The target is a protein of the SRPBCC family, and the binder is a helical miniprotein of 85 residues.

Target sequence: MKYTCEITIDLPRDRMVAILDNPENMKHWQRGLESYKQISGQPRQEGAQMELAYQMGKRHLVMVETLIKYNPPHELHTTYDTKGVHNIQKNYFKEVDANTSKWISESEFQFSSFGMKLMGWLMPGAFRKQSQKYLEDFKRFAETGESVAGQ

Starting binder sequence: SDNFTEEELAGIGAFEAEKAGLTPEEYKKIIKKFKLALKKEHTENEYRQLRAALKAFKEVTKNKEFKKEFQKMIKQAEKKLKELQ

Modelled complex:
Amino acid sequence: MKYTCEITIDLPRDRMVAILDNPENMKHWQRGLESYKQISGQPRQEGAQMELAYQMGKRHLVMVETLIKYNPPHELHTTYDTKGVHNIQKNYFKEVDANTSKWISESEFQFSSFGMKLMGWLMPGAFRKQSQKYLEDFKRFAETGESVAGQ
Amino acid sequence: SDNFTEEELAGIGAFEAEKAGLTPEEYKKIIKKFKLALKKEHTENEYRQLRAALKAFKEVTKNKEFKKEFQKMIKQAEKKLKELQ
Repeated sequence: MKYTCEITIDLPRDRMVAILDNPENMKHWQRGLESYKQISGQPRQEGAQMELAYQMGKRHLVMVETLIKYNPPHELHTTYDTKGVHNIQKNYFKEVDANTSKWISESEFQFSSFGMKLMGWLMPGAFRKQSQKYLEDFKRFAETGESVAGQ
Repeated sequence: SDNFTEEELAGIGAFEAEKAGLTPEEYKKIIKKFKLALKKEHTENEYRQLRAALKAFKEVTKNKEFKKEFQKMIKQAEKKLKELQ
């Protein structure tokens, strides 16, 4: 499953990417994030791995983020792994003008479990729709400081 | 670090879809697709994952008629699981 999302953010590119690249900010735009920790390599090192834990209703999800490409302010690429799911996340950042940037988010999901293949078949647009909401929450946080934390 | 089973992962997918904001028409399409999936034969593990997904949708929907439809399909999956065990 492949899709692209984009959003325009009223910040200079370097500033927008610096906010995005700070893991202390993830809780402000990623609903349900409970914790993160470096488990392999160093921060901002290609090949480095971080464990992310989310609360999803009554369920907990743990996944491993791997940093694939670290080239700010132009691009940042990661993968996310949990049982039955491999996600490739390619992020490109463009200057629109001196005070406005565009985040282009390319996502590919590779499902190896029957249940996740079933979910993709049941709801062919839901993953893209949820990804767009994450981008919107980031825009709101980056531009205004409004946080999803504690909601 | 804790690992989720394939059953738990299927349930999480339903929760993420609900956070994306499913319309009543989208729920009707999901119910129709589940009915189609239940007409096919599956392995025991596949029926366990179908049941987990159905339970997650029953949990997240606020519509009582949709909850009733999901419950009927949960019973179908449970019957098949019993026949395979």

The site centres on a hydrophobic, largely helical stretch of the target, including F114, M116, L118, M119, W121, L122 and M123. Beside it, target strands and loops present M56 and L61 among the basic side chains of R59 and K83. All structures and outcomes here are computed rather than measured, and real binding may differ.

## Variant 1: D2Y/L50Y

Binder D2, in the N-terminal loop, grazes target V62, while L50 in helix 3 rests on target F114 and L118. The prediction for D2Y/L50Y is essentially no change in binding, so the starting design remains the incumbent, the best so far.

Y2 now lies against target V62, and Y50 keeps both of leucine's partners. Position 50 apparently has room for a ring.

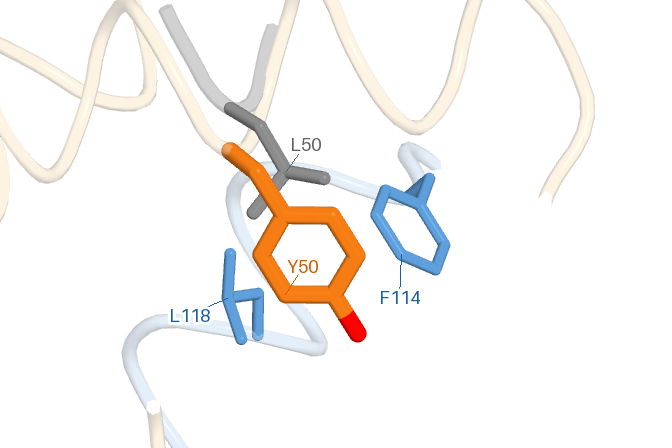
L50Y beside target F114 and L118, with the old side chain gray, the new one orange and target residues blue. In every panel, a dashed line is a polar contact in that particular model; a bond that most other predictions lack is treated as absent in the text.

## Variant 2: K19R/H42S

The backbone of binder K19, in helix 1, hydrogen-bonds to target K133, and loop residue H42 leans on target F114. K19R/H42S is classed as affinity-neutral in the prediction and is not kept.

R19 adds hydrogen bonds to the backbone of target R31 and Q55 and meets target M56, while S42 loses contact. Gains and losses may cancel.

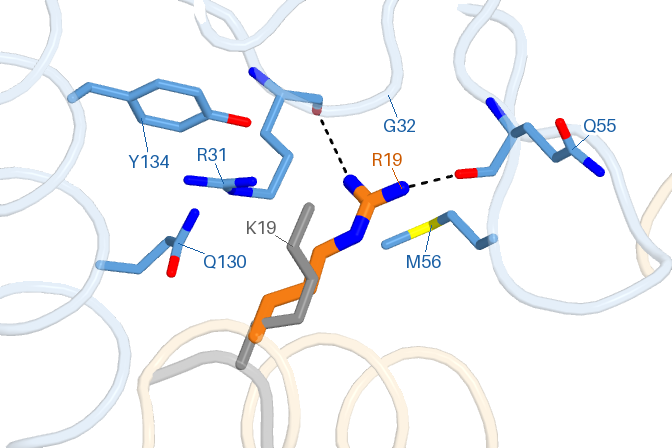
K19R with target residues including R31, Q55 and M56.

## Variant 3: F15H/F34L

Binder F15 in helix 1 covers target M56 and G57, and F34 in helix 2 meets target L122. Predicted engagement by F15H/F34L persists about unchanged, and the incumbent stays.

H15 finds no stable partner, whereas L34 reaches target L118 as well as L122. Position 34 seems not to require an aromatic ring, and F15 may contribute little in this pose.

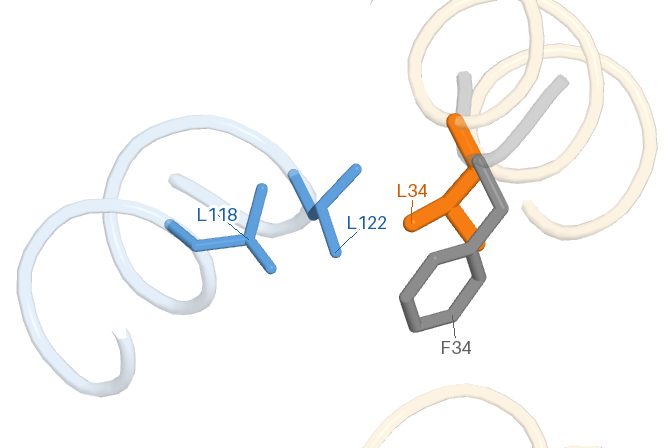
F34L beside target L118 and L122.

## Variant 4: F4E/I12Y

Binder loop residue F4 lies on target H60 and L61, and I12 in helix 1 on target M56 and R59. Under F4E/I12Y, predicted affinity hardly moves, and neither substitution is retained.

E4 disengages, but Y12 spans target M56 and L61, and binder D2 gains a salt bridge to target K83. These contacts plausibly compensate for the missing phenylalanine.

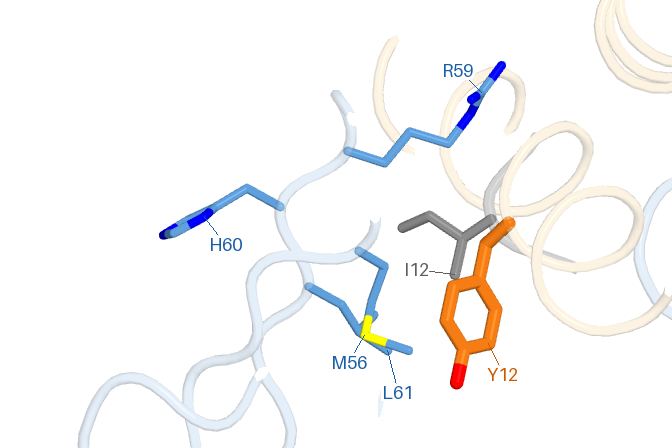
I12Y among target M56, R59, H60 and L61.

## Variant 5: L9Y/Q49L

Binder L9 in helix 1 contacts target K83 and M116. Q49 in helix 3 sits against target F114 and G115, hydrogen-bonding to the glycine's backbone. L9Y/Q49L is predicted to be a worse binder and is dropped.

Y9 trades target M116 for L61 and hydrogen-bonds to target T82 and the K83 backbone. L49 keeps only target F114. Leucine cannot replace glutamine's hydrogen bond, a likely cost, though either substitution could be responsible.

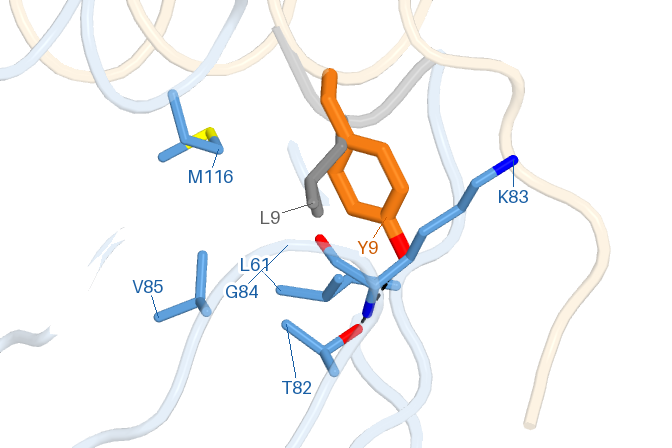
L9Y with target residues including L61, T82, K83 and M116.

## Variant 6: D2L/A14N

Binder D2 only brushes target V62, as A14 in helix 1 does target M119. The computed classification of D2L/A14N is affinity-neutral, leaving the incumbent in place.

The pose shifts: L2 meets target S112, N14 has no lasting contact, and binder F4 leaves target H60 and L61. The N-terminal loop appears to have several comparable resting places.

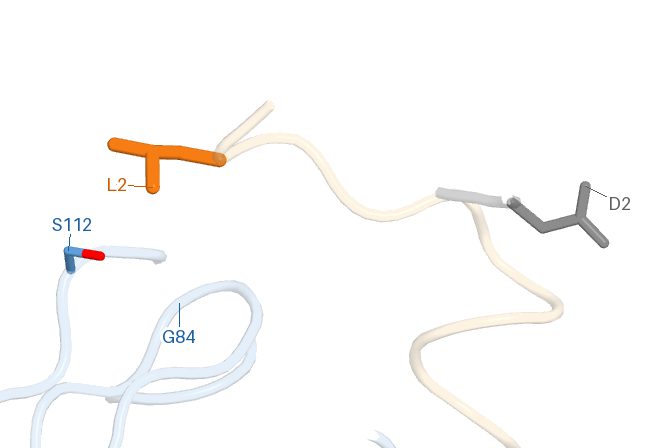
D2L near target G84 and S112, with the old binder superposed on the new pose.

## Variant 7: I12E/E46K

Binder I12 rests on target M56 and R59, and E46 in helix 3 lies against target F114. Predicted engagement by I12E/E46K wanes sharply, and the variant is rejected.

No reliable pose emerges, so contacts cannot explain the loss. A carboxylate at the otherwise hydrophobic position 12 could be costly to desolvate, but the charge reversal at 46 may matter too.

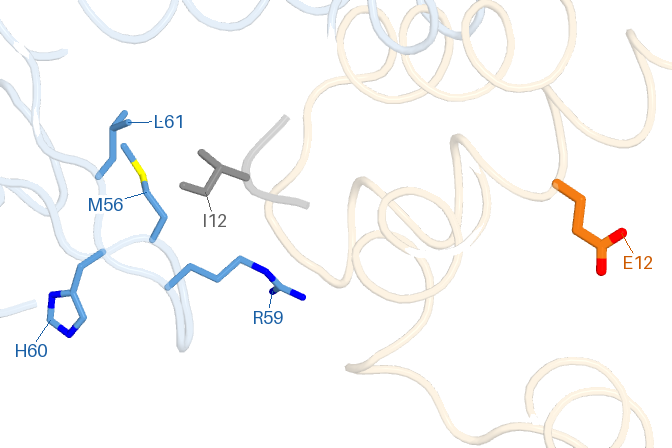
I12E laid onto the earlier design's pose, near target M56, R59, H60 and L61.

## Variant 8: F4I/E26K

Binder F4 contacts target H60 and L61, while E26 in helix 2 scarcely reaches target K129. Under F4I/E26K, predicted affinity moves upward, and this becomes the incumbent.

The binder resettles. I4 and E8 meet target K83, L9 gains target G115, and I12 gains target M116. In this pose binder F15 also lies broadly across the target's strands. K26 has no steady partner, so the benefit probably reflects the new seating, though neither substitution can be credited alone.

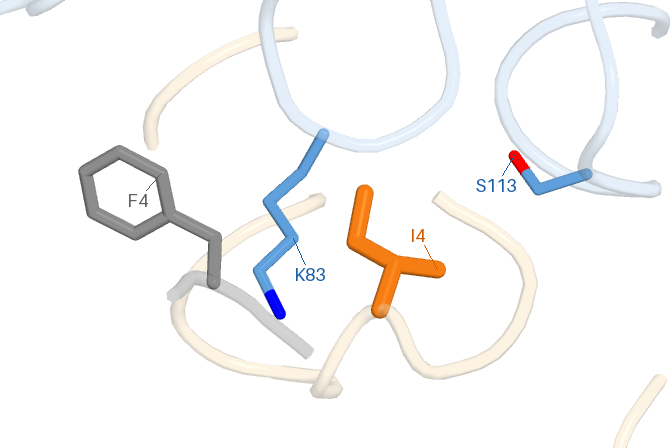
F4I near target K83 and S113, with the old binder superposed on the new pose.

## Variant 9: A17L/F57M

Binder A17 in helix 1 grazes target M123, and F57 in helix 3 bridges target M119, L122 and M123. A17L/F57M is predicted to be a far worse binder and is discarded.

L17 reaches target M119 and M123, but M57 retains just a glancing contact with target L122. The leucine apparently cannot replace the broad aromatic surface, or may itself crowd the patch.

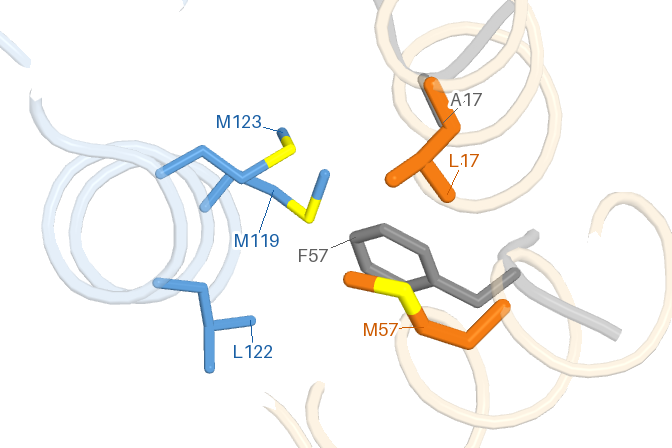
F57M and A17L with target M119, L122 and M123.

## Variant 10: E16Q/F34H

Binder E16 in helix 1 skims target L61, M123 and F127, and F34 rests on target L122. E16Q/F34H is classed as affinity-reducing in the prediction, so the incumbent stands.

Q16 settles against target F127 and H34 still meets target L122, so the contacts offer little explanation, although binder F15 loses target R59. Polar histidine may suit this greasy spot less well than phenylalanine or leucine.

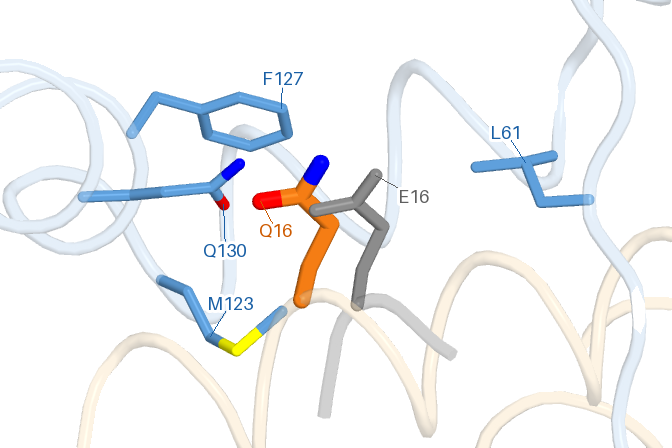
E16Q among target L61, M123, F127 and Q130.

## Variant 11: I12T/F15Y

Binder I12 now contacts target K83 and M116, while F15 nestles among target Y54, Q55, M56, R59 and L61. Modelled engagement by I12T/F15Y wanes, and the pair is set aside.

The pose shifts, and neither new side chain holds a contact. Threonine offers less nonpolar surface, and tyrosine's hydroxyl may fit poorly against the strands. Histidine was tolerated at 15 in the original pose, where that position was less engaged.

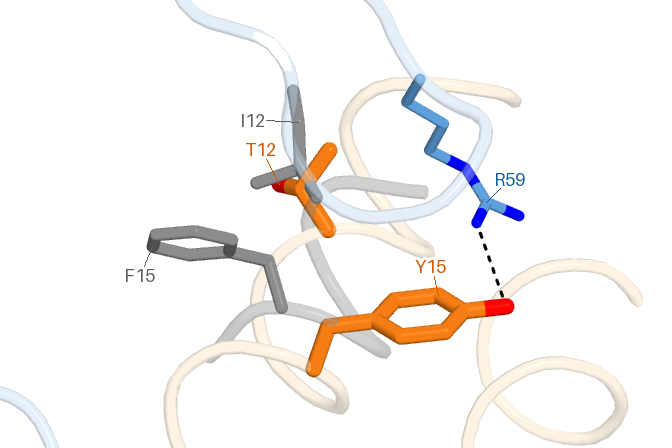
F15Y and I12T with target R59, the old binder superposed on the new pose.

## Variant 12: I30L/L50A

Binder I30 in helix 2 touches target L122, and L50 covers target F114 and L118. Under I30L/L50A, predicted affinity moves steeply downward, and the incumbent is kept.

The binder can no longer be placed with confidence. Since tyrosine was tolerated at 50, lost bulk there is the likelier cause, although altered branching at 30 cannot be excluded.

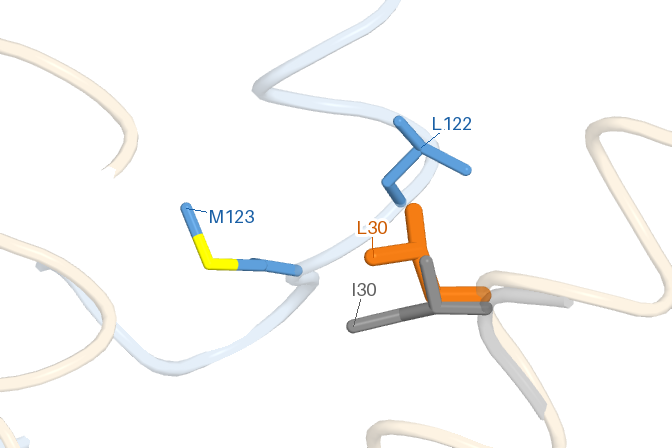
I30L laid onto the earlier design's pose, beside target L122 and M123.

## Variant 13: E8R/A10P

In binder helix 1, E8 lies against target K83 and A10 brushes target R59. E8R/A10P is expected to be a worse binder and is not carried forward.

In a shifted pose, R8 only grazes target L61, P10 meets target M63, and binder I4 loses target K83. Arginine may be repelled by that lysine, while proline, lacking a backbone NH, may distort the helix.

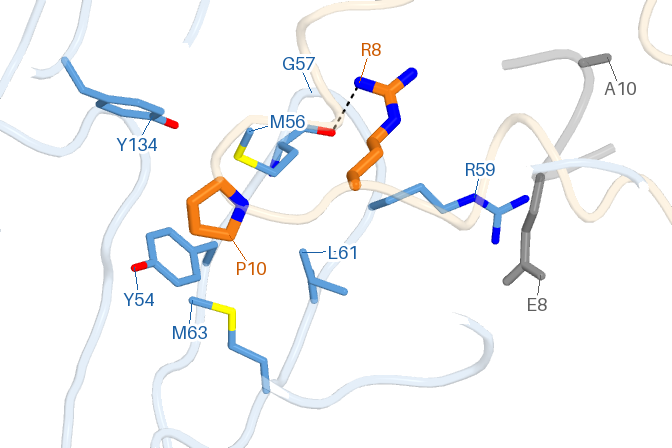
A10P and E8R with target residues including R59, L61 and M63, the old binder superposed on the new pose.

## Variant 14: A14W/H42V

Binder A14 sits against target R59, and H42 against target F114. The prediction classes A14W/H42V as strongly affinity-reducing, and it is rejected.

Neither replacement keeps a steady contact, and binder F15 loses target Y54 and R59. Variant 2 gave up the H42 contact without net harm, which points tentatively to the bulky tryptophan disturbing its neighbour.

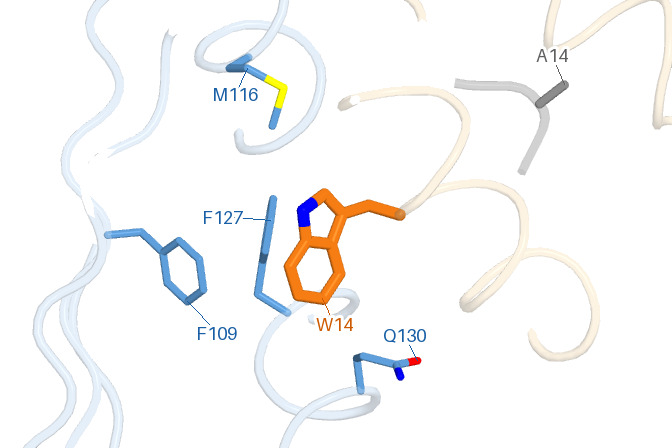
A14W with target F109, M116, F127 and Q130, the old binder superposed on the new pose.

## Variant 15: F34Y/F57D

Binder F34 and F57 share target L122, with F57 also covering target M119 and M123. Predicted engagement by F34Y/F57D falls away sharply, leaving the incumbent unchanged.

There is no dependable pose to inspect. A short, charged aspartate is probably a poor match for this hydrophobic patch, consistent with variant 9, though the hydroxyl at 34 could add to the penalty.

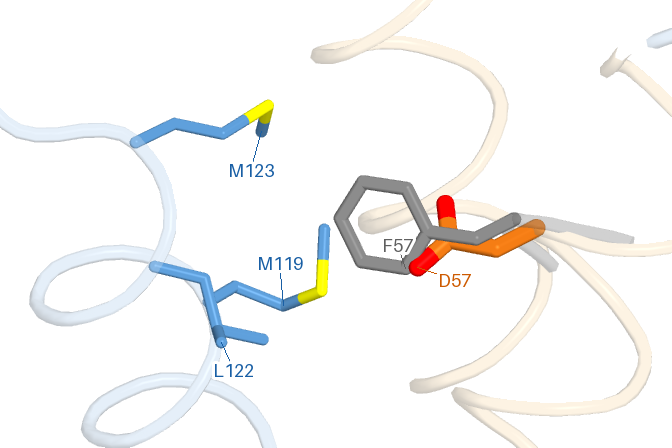
F57D laid onto the earlier design's pose, against target M119, L122 and M123.

## Variant 16: K33V/E46W

Binder K33 in helix 2 runs along target W121 and L122 and hydrogen-bonds to the W121 backbone, while E46 contacts target F114. Under K33V/E46W, computed affinity moves far downward, and the variant is dropped.

Again the placement is too uncertain to give contacts. Valine lacks lysine's reach and amino group, which could explain the loss. However, both variants that replace E46 fare very poorly, so the glutamate may matter as well.

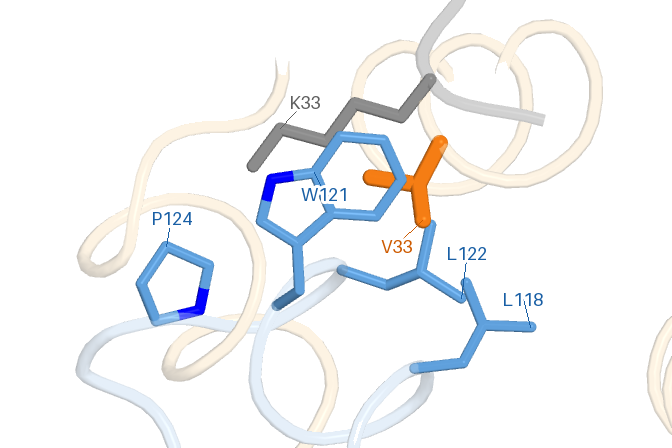
K33V laid onto the earlier design's pose, near target L118, W121, L122 and P124.

## Variant 17: I4V/I12L

Binder I4 and I12 both touch target K83, and I12 also meets target M116. I4V/I12L brings no appreciable change in predicted binding, so both isoleucines stay.

V4 contacts target K83 and M116, and L12 lies on target M116 and M119, while binder F15 loses target Y54 and R59. These conservative substitutions seem to redistribute packing without improving it.

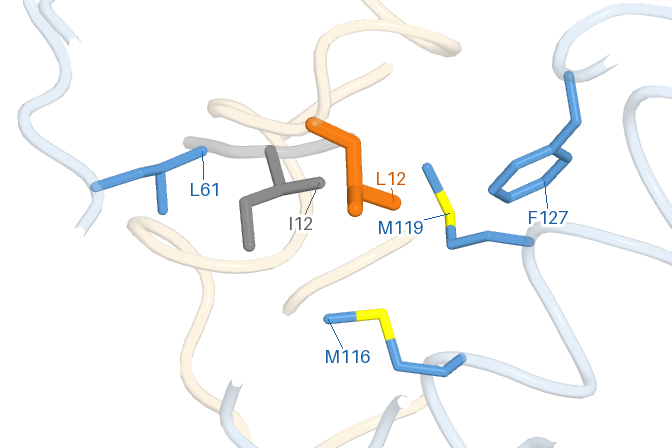
I12L among target L61, M116, M119 and F127, with the old binder superposed on the new pose.

## Variant 18: G13A/A53V

Binder G13 in helix 1 hardly reaches target M119, and A53 in helix 3 only skims target L118 and M119. G13A/A53V is classed as affinity-enhancing in the prediction and becomes the incumbent.

A13 now rests on target M119, and V53 fits against target G115, L118 and M119. Binder Q49 gains a hydrogen bond to the target F114 backbone. The added methyl groups probably fill gaps, and alanine may also steady helix 1, but the two contributions are not separated.

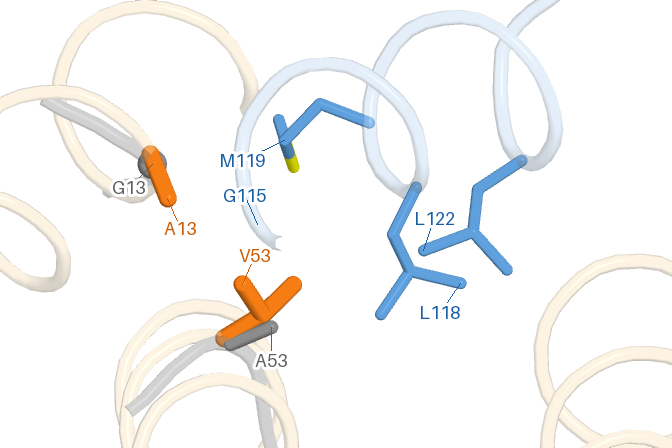
A53V and G13A with target G115, L118, M119 and L122.

## What the target wants

The best design carries F4I/E26K/G13A/A53V. It is predicted to bind far better than the start, with a confidently modelled interface.

Final binder sequence: SDNITEEELAGIAAFEAEKAGLTPEKYKKIIKKFKLALKKEHTENEYRQLRAVLKAFKEVTKNKEFKKEFQKMIKQAEKKLKELQ

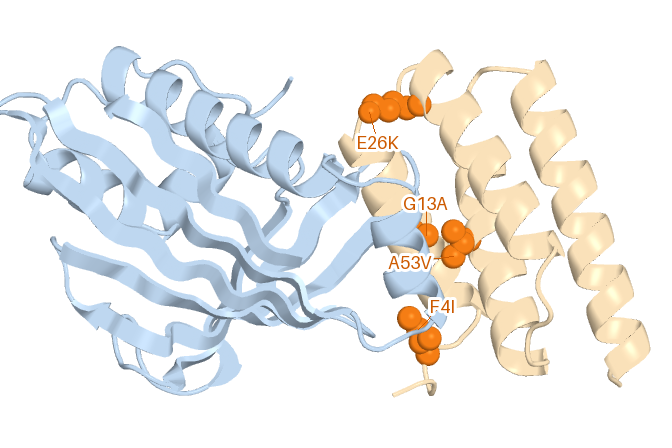
The whole final complex, with the target pale blue, the binder pale orange and side chains that differ from the start as orange spheres.

The predictions favor close nonpolar cover of the target from F114 to M123. On the binder, that means phenylalanine at 57, a substantial side chain at 50, hydrophobic residues at 9, 12, 30 and 34, and the modest bulk of alanine at 13 and valine at 53. Around this core, binder K33 and Q49 hydrogen-bond to the target backbone, E46 lies on target F114, and E8 and E59 pair with target K83 and R59, respectively. The favored pose also puts an aliphatic residue at 4 against target K83, and binder F15 across the target's strands.

Because substitutions come in pairs, advice on any single position is an inference. With that caution, the predictions disfavor small polar or charged residues at 12 and 57, polar rings at 34, truncation at 50, arginine at 8, proline at 10, great bulk at 14, and replacement of binder K33, E46 or Q49.